Designing a minibinder against a thioredoxin-like protein

The target is a thioredoxin-like fold domain-containing protein from Bacillota.

Target sequence: MKKITMFYLDDCGYCHKAHKALEELYAENPDYEKIEIHAVEESKEPEFADKFDYYATPTFYVDDQKIFEAHIGMTYEQIKKEVKKVLDIAIN

Starting binder: RRLSRAERLRRIAQLFPRLVREARREFMRQNPGEGGGGEEAAEKNSKKEIEFYKKMNYYAYEIAAKRLLAALAAA

Structure prediction before any mutation:
Amino acid sequence: MKKITMFYLDDCGYCHKAHKALEELYAENPDYEKIEIHAVEESKEPEFADKFDYYATPTFYVDDQKIFEAHIGMTYEQIKKEVKKVLDIAIN
Amino acid sequence: RRLSRAERLRRIAQLFPRLVREARREFMRQNPGEGGGGEEAAEKNSKKEIEFYKKMNYYAYEIAAKRLLAALAAA
């Protein structure tokens, strides 16, 4: 089981969609909740975030590989699909 | 003392995302609440929200590019 790192901002709507998607995915499959997620609010830990090569939030890494980085215009359903993909990669 | 091409590319790869993120955070601080951070709005994409992020990205990438060029010239 691999480790997830998630970068987010509290004032970011796409990030709120990703957090909501996690809640729904956990309810649908409780095994997802066993995956360790290190959630980092980038404005509170900028020096840690500066070691990574992402531009937008939310961004998800599995171990050291960027799997999902949000882009403008993503719907909730699109974000949930990408978050599920991140969980599926980490659980396997 | 000029950086090699490889060193300049490595610096760009490491510095530019940071500069973009810093500029985005600055823009969001000046426009609180426009990023769609409310939980009740989490399932919606509004045209206003999309336009906000487009404007933010235009600002952030332009400022980050100027700052990157200034940082490389100082090295």
């Amino acid at each position: 089981m691999k480790k997830i790192t998630m970068f987010y901002l509290d004032d970011c709507g796409y990030c709120h969609k990703a957090h909501k998607a996690l809640e729904e995915l956990y309810a649908e499959n409780p095994d997802y909740e066993k995956i360790e997620i290190h959630a980092v609010e980038e404005s509170k830990e900028p020096e840690f975030a500066d070691k990574f090569d992402y531009y937008a939030t939310p961004t998800f890494y599995v171990d050291d590989q960027k799997i999902f980085e949000a882009h403008i215009g993503m719907t909730y359903e699109q974000i949930k699909k990408e978050v599920k993909k991140v969980l599926d990669i980490a659980i396997n | 003392r000029r950086l090699s091409r490889a060193e300049r590319l490595r610096r760009i790869a490491q510095l530019f995302p940071r500069l973009v993120r810093e500029a985005r955070r600055e823009f969001m601080r000046q426009n609180p609440g426009e990023g769609g951070g409310g939980e009740e709005a989490a399932e919606k994409n509004s045209k206003k929200e999309i336009e906000f992020y487009k404007k933010m990205n235009y600002y952030a990438y332009e400022i980050a590019a100027k700052r990157l060029l200034a940082a490389l010239a100082a090295a």

All structures and binding outcomes described here come from computation, and none is a measurement.

1. Problem: What happens when the binder takes M28Q in its first helix and E49L in its second? Solution: Computed binding goes down sharply, and the starting design remains the incumbent. Binder M28 rests against target D11, and binder E49 forms a salt bridge with target K17. The variant cannot be placed reliably on the target. Leucine has no charge to pair with lysine, which may contribute, but either substitution could be responsible.

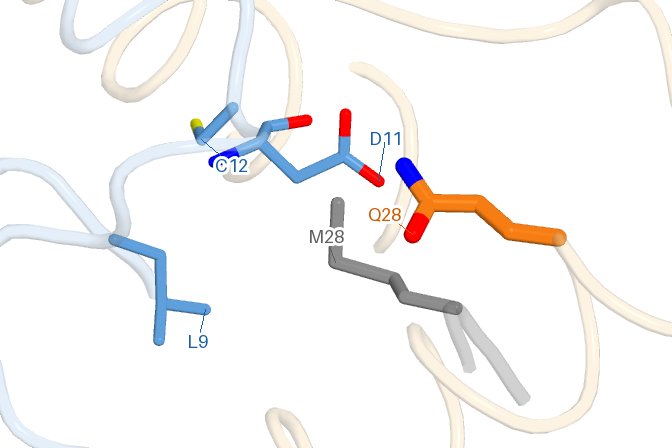
M28Q is overlaid on the incumbent's pose near target L9, D11 and C12, with the old side chain gray, the new one orange and target residues blue. These views use one predicted model apiece and draw its polar contacts as dashes; some don't hold up in repeat predictions, and the text doesn't count them.

2. Problem: How does E43S, in the binder's connecting loop, fare? Solution: It is predicted to be harmless but brings no gain, so it is not kept. The glutamate only grazes target K20, and the serine only grazes target Y76, suggesting that little depends on this side chain.

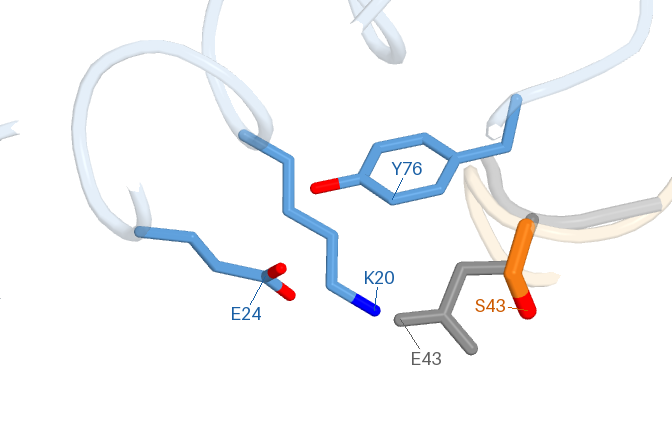
E43S is shown with target K20, E24 and Y76.

3. Problem: What follows from R21L in the first helix, with G35E and N45K in the loop? Solution: The variant is predicted to bind far worse and is discarded. Binder R21 forms a salt bridge with target D50, hydrogen-bonds to the backbone of A49 and Y54, and lies against Y54 and Y55. Binder G35 hydrogen-bonds to target G13, and binder N45 to target K17 and M74. No dependable pose emerges. Leucine's inability to make arginine's polar contacts is a plausible cause, though the loop substitutions may share the blame.

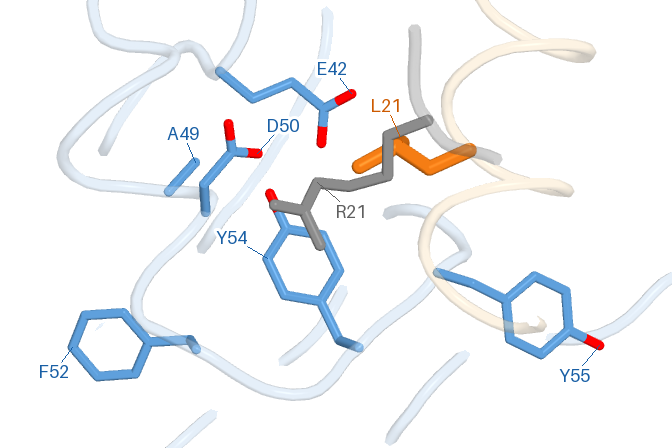
R21L appears among target E42, A49, D50, Y54 and Y55.

4. Problem: What do R21H and R24Y, both in the first helix, do? Solution: They are predicted to destabilize the complex greatly, and the incumbent stays. Besides altering binder R21, the variant removes binder R24, which hydrogen-bonds to the backbone of target Y55 and touches A56. The new contacts are uncertain, but the rings probably cannot reach the target's backbone as long, flexible arginines do.

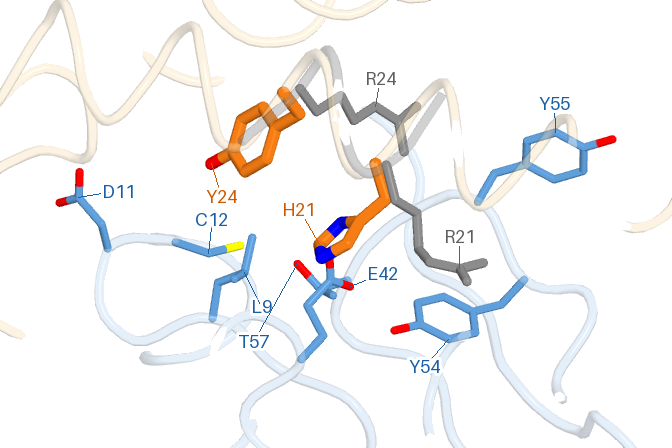
R21H and R24Y are overlaid on the incumbent's pose near target D11, E42, Y54 and Y55.

5. Problem: How does the loop respond to E39H and N45D? Solution: Computed binding is about level, and neither is adopted. Binder position 39 has no lasting contact before or after. Binder D45 gives up the asparagine's hydrogen bonds to target K17 and the M74 backbone, so these appear dispensable.

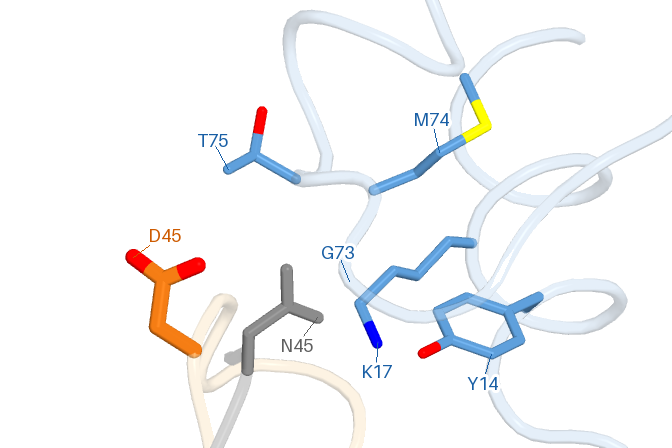
N45D is shown near target K17, G73, M74 and T75.

6. Problem: What is the effect of A42V in the loop? Solution: Affinity is expected to stay much the same, and the alanine is retained. It touches target K17, while the larger valine also reaches target K20 and Y76. Extra contact on this patch evidently need not improve the prediction.

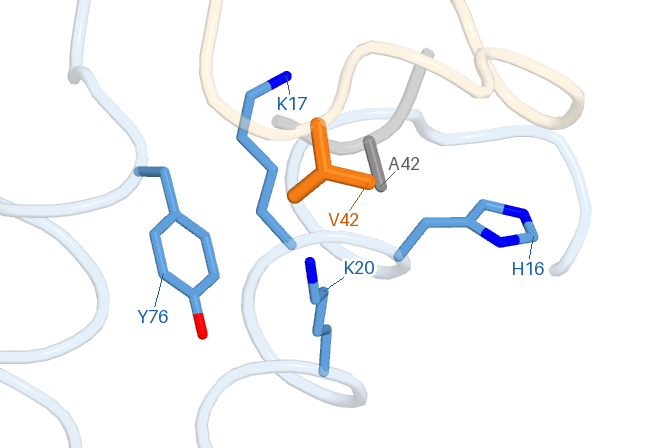
A42V sits beside target H16, K17, K20 and Y76.

7. Problem: What comes of R25D in the first helix, with G35A and G37A in the loop? Solution: The set is expected to reduce affinity and is dropped. Binder R25 lies against target L9, E42 and S43 and forms a salt bridge with E42, while the backbones of binder G35 and G37 hydrogen-bond to target G13 and H16. The variant's placement is unreliable. An aspartate facing target E42 would turn attraction into repulsion, a likely explanation that this combination cannot isolate.

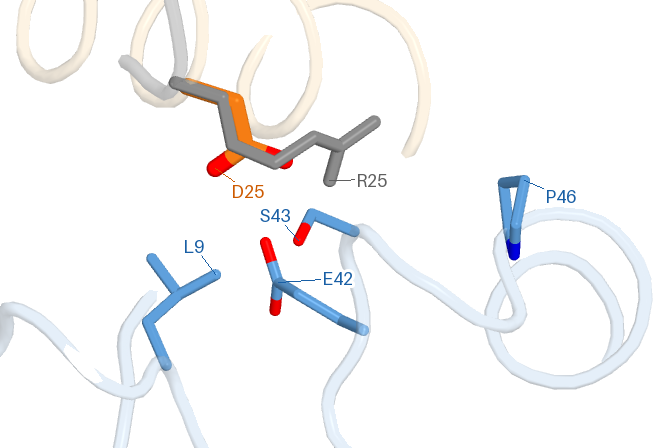
R25D is drawn with target L9, E42, S43 and P46.

8. Problem: How do Q30R in the first helix and E40T in the loop perform? Solution: The variant is predicted to bind about as well as the incumbent, which stays. Neither position holds a steady contact with the target in either design, which probably explains why the charge changes matter so little.

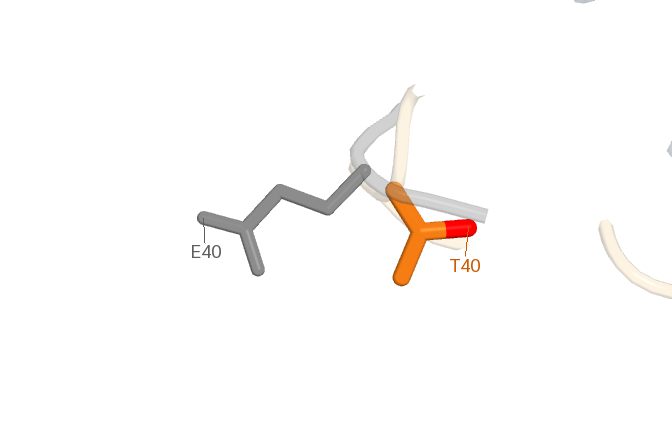
E40T is shown with no target residue near enough to draw.

9. Problem: What if the loop takes A42G and N45P? Solution: The pair is predicted to be neutral and is not carried forward. Binder G42 merely brushes target K17 and Y76. Binder P45 trades the asparagine's hydrogen bonds for packing against target G73 and M74, and binder E43 gains a backbone hydrogen bond with target Y76. The gains and losses may cancel.

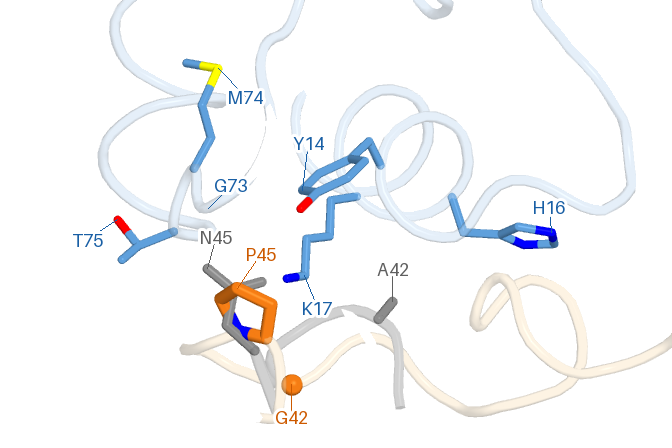
N45P and A42G appear near target K17, G73 and M74.

10. Problem: What results from R21E in the first helix and G36L in the loop? Solution: Computed binding falls steeply, leaving the incumbent in place. Binder G36 only skims target D11, C12, G13 and H16, whereas binder R21 is closely engaged, and a glutamate there would bring negative charge toward target D50. No trustworthy pose is available, and the leucine may also interfere. Still, leucine, histidine and glutamate at position 21 all accompany large predicted losses, which points to a need for arginine.

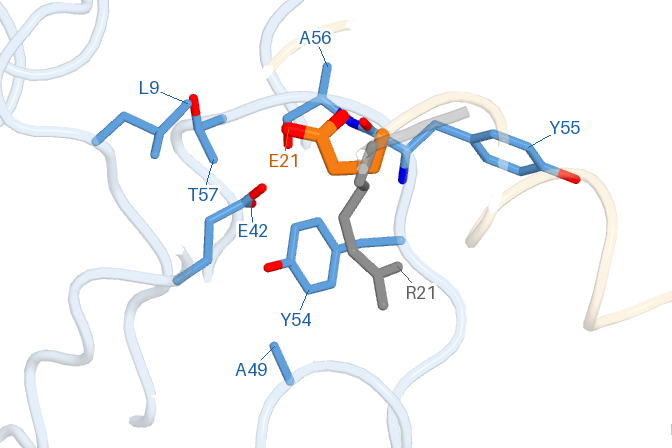
R21E is overlaid on the incumbent's pose among target E42, A49, Y54 and Y55.

11. Problem: How do the loop substitutions P32K, G35E and A42K fare together? Solution: Expected affinity hardly moves, and none is kept. Binder position 32 loses a faint contact with target D11, and position 35 loses its backbone hydrogen bond with target G13. Binder K42 leaves target K17 for K20 and Y76 and forms a salt bridge with target E24. Binder A41 now meets target K20, and the binder E43 backbone bonds to target K17. The loop seems able to exchange one set of contacts for another.

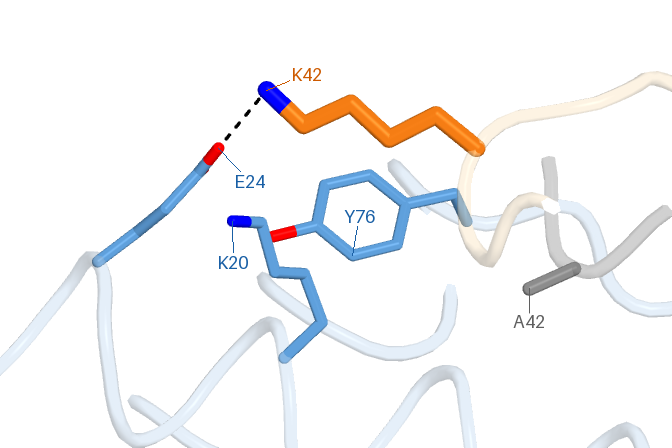
A42K is shown with target K20, E24 and Y76, with the old binder overlaid on the new pose.

12. Problem: What do N57D in the second helix and A75Q at the binder's C terminus do? Solution: They are predicted to stabilize the complex, and this variant becomes the incumbent. Binder position 57 leans on target I72 both before and after, and position 75 has no persistent contact. The contacts do not explain the gain or show which substitution supplies it.

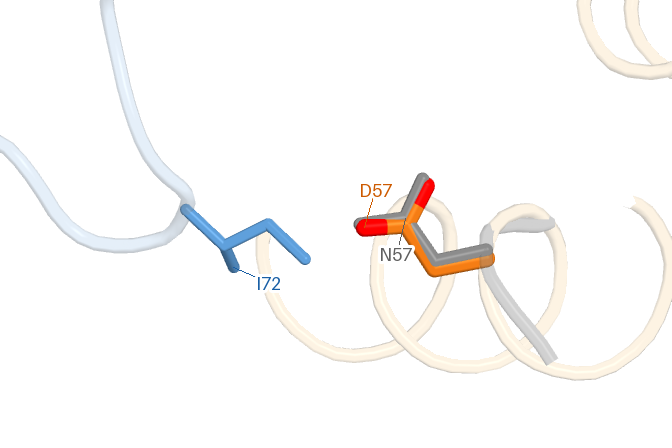
N57D is shown beside target I72.

13. Problem: What happens with R24I in the first helix and Y53M in the second? Solution: The pair is predicted to be very harmful and is rejected. Binder R24 hydrogen-bonds to the backbone of target Y55. Binder Y53 does the same with target G13 while nestling against Y14 and I72. The variant has no well-defined placement, but neither new side chain can donate those hydrogen bonds, so both helices may lose an anchor.

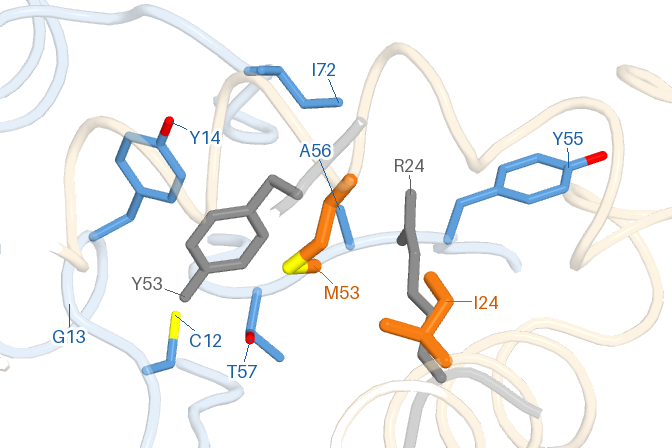
Y53M and R24I are overlaid on the incumbent's pose near target G13, Y14, Y55, A56 and I72.

14. Problem: How does R25Y in the first helix combine with N45Q in the loop? Solution: The variant is predicted to bind worse, so the incumbent stands. Binder Y25 keeps contact with target S43 but loses L9 and the E42 salt bridge. Binder Q45 lets go of target K17 and M74. Since variant 5 tolerates losing the contacts at position 45, the missing arginine is the likelier cause, in agreement with variant 7.

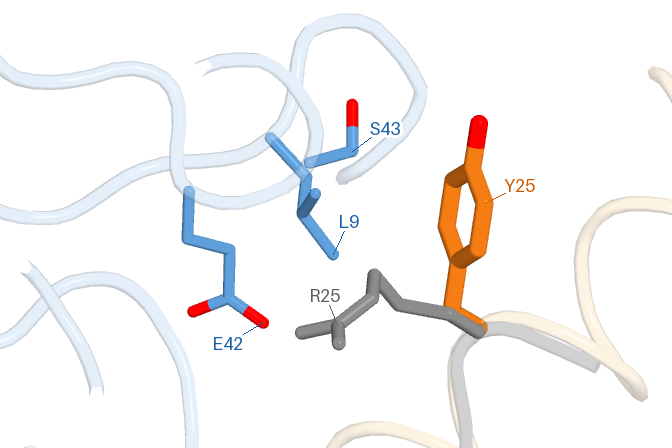
R25Y is drawn with target L9, E42 and S43.

15. Problem: What is the effect of P17R in the first helix? Solution: Computed binding goes up, and the substitution joins the incumbent. The proline touches target D53 and Y55, and the arginine adds Y54. Binder Q14 gains a hydrogen bond to the backbone of target D50 and binder R21 reaches target E42, although binder D57 leaves target I72. Removing a proline may let the helix settle better, and a positive charge probably suits this acidic patch, even without a new salt bridge.

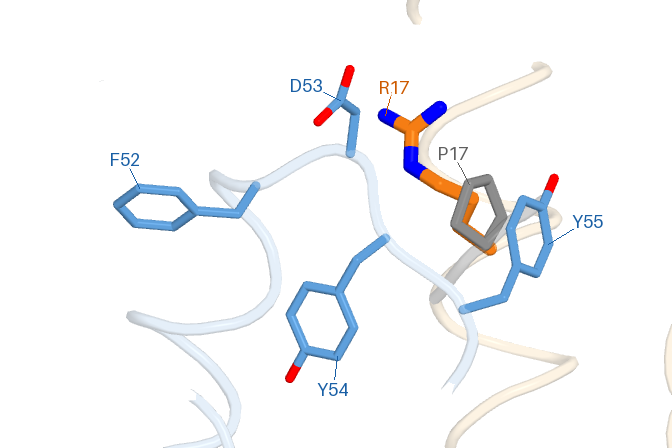
P17R appears beside target F52, D53, Y54 and Y55.

16. Problem: What does the loop substitution G37A do alone? Solution: Predicted binding is essentially unchanged, and the glycine stays. In the incumbent, binder G37 shares a backbone hydrogen bond with target D11. The alanine rests against D11 instead, apparently an even trade.

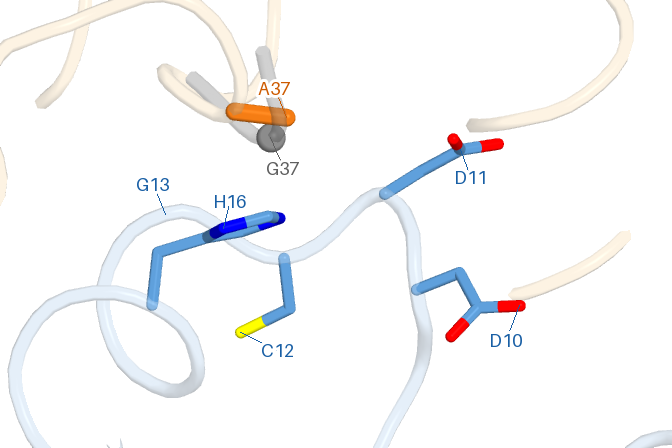
G37A is shown near target D10, D11, C12, G13 and H16.

17. Problem: What comes of V20L in the first helix, G36H in the loop and Y53L in the second helix? Solution: They are expected to reduce affinity greatly, and all are dropped. Binder L20 still meets target Y55, and binder H36 presses on target D11 and G13. Binder L53 retains contact with target Y14 and I72 but loses the hydrogen bond to G13. Salt bridges form from binder R17 and R24 to target D53 and E42, and binder D57 bonds to target Y55. However, binder R17, R21 and R24 lose contacts with target Y55, A49 and A56, respectively. Losing the tyrosine, as in variant 13, is a reasonable suspect, though it is not tested alone.

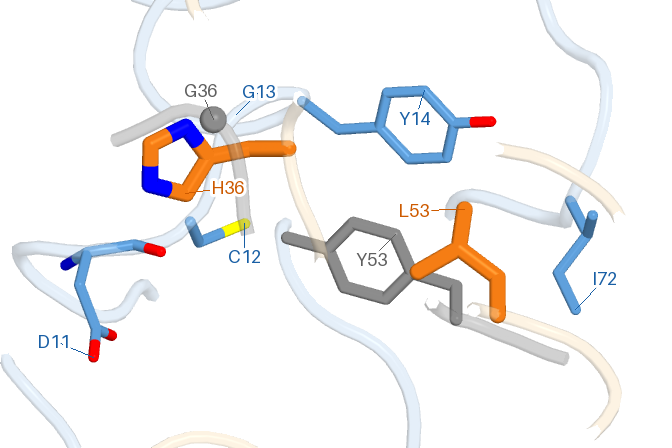
Y53L and G36H are drawn with target D11, G13, Y14 and I72.

18. Problem: How does the loop respond to G35A, G37A and N45P together? Solution: The combination is expected to enhance affinity and becomes the incumbent. Binder A35 preserves the backbone bond with target G13, while binder A37 swaps its bond to target D11 for packing against D11 and H16. Binder P45 meets target G73, where the asparagine by now has no stable contact. Binder E40 reaches target H16, and the binder A42 backbone bonds to target K17, which loses its salt bridge with binder E49. Binder M28 shifts from target D11 and C12 to L9. A stiffer loop may explain the gain. G37A alone and N45P with A42G are neutral in earlier designs, so no single substitution can be credited.

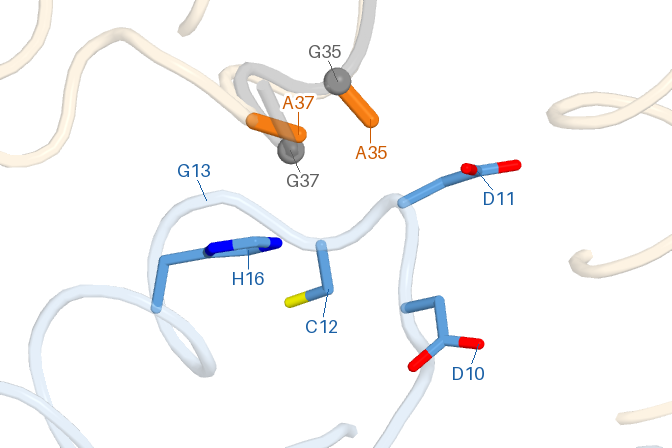
G37A and G35A appear near target D11, C12, G13 and H16.

The best design overall carries P17R, G35A, G37A, N45P, N57D and A75Q. It is predicted to bind far better than the starting binder, with a confidently modelled interface.

Final binder: RRLSRAERLRRIAQLFRRLVREARREFMRQNPGEAGAGEEAAEKPSKKEIEFYKKMDYYAYEIAAKRLLAALAAQ

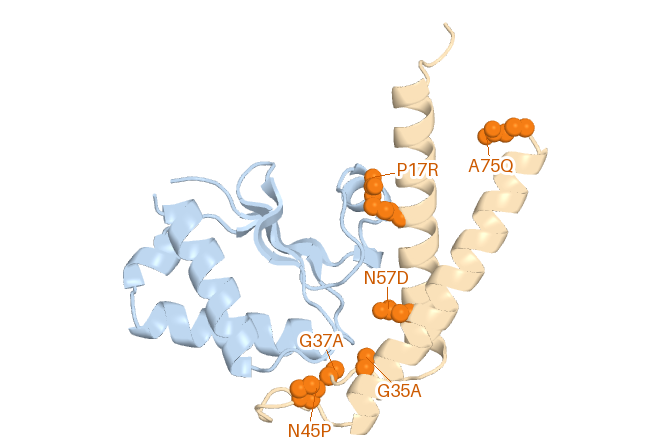
The whole final complex is shown with the target pale blue, the binder pale orange and the side chains that differ from the start as orange spheres.

The predictions favor a first helix that presents arginines to the target's acidic residues and backbone. Binder R21 pairs with target D50 and bonds to A49 and Y54, binder R24 bonds to target Y55, and binder R25 pairs with target E42. Arginine in place of proline at binder position 17 is the only gain traced to a single substitution. Binder F16, V20 and Y61 supply nonpolar surface around target Y55. On the second helix, binder I50, Y53 and K54 cover target I72, and tyrosine is favored at position 53, where it also meets target Y14. Its hydrogen bond to target G13 is not among the final contacts, so the ring may matter more than the hydroxyl.

The loop is more forgiving, and the predictions favor alanines at binder positions 35 and 37 together with proline at 45, while extra contacts from position 42 bring no clear benefit. They disfavor replacing binder R21, R24, R25 or Y53: every variant that does so loses computed binding, although each also carries other substitutions. New salt bridges elsewhere should not be counted on to make up that loss.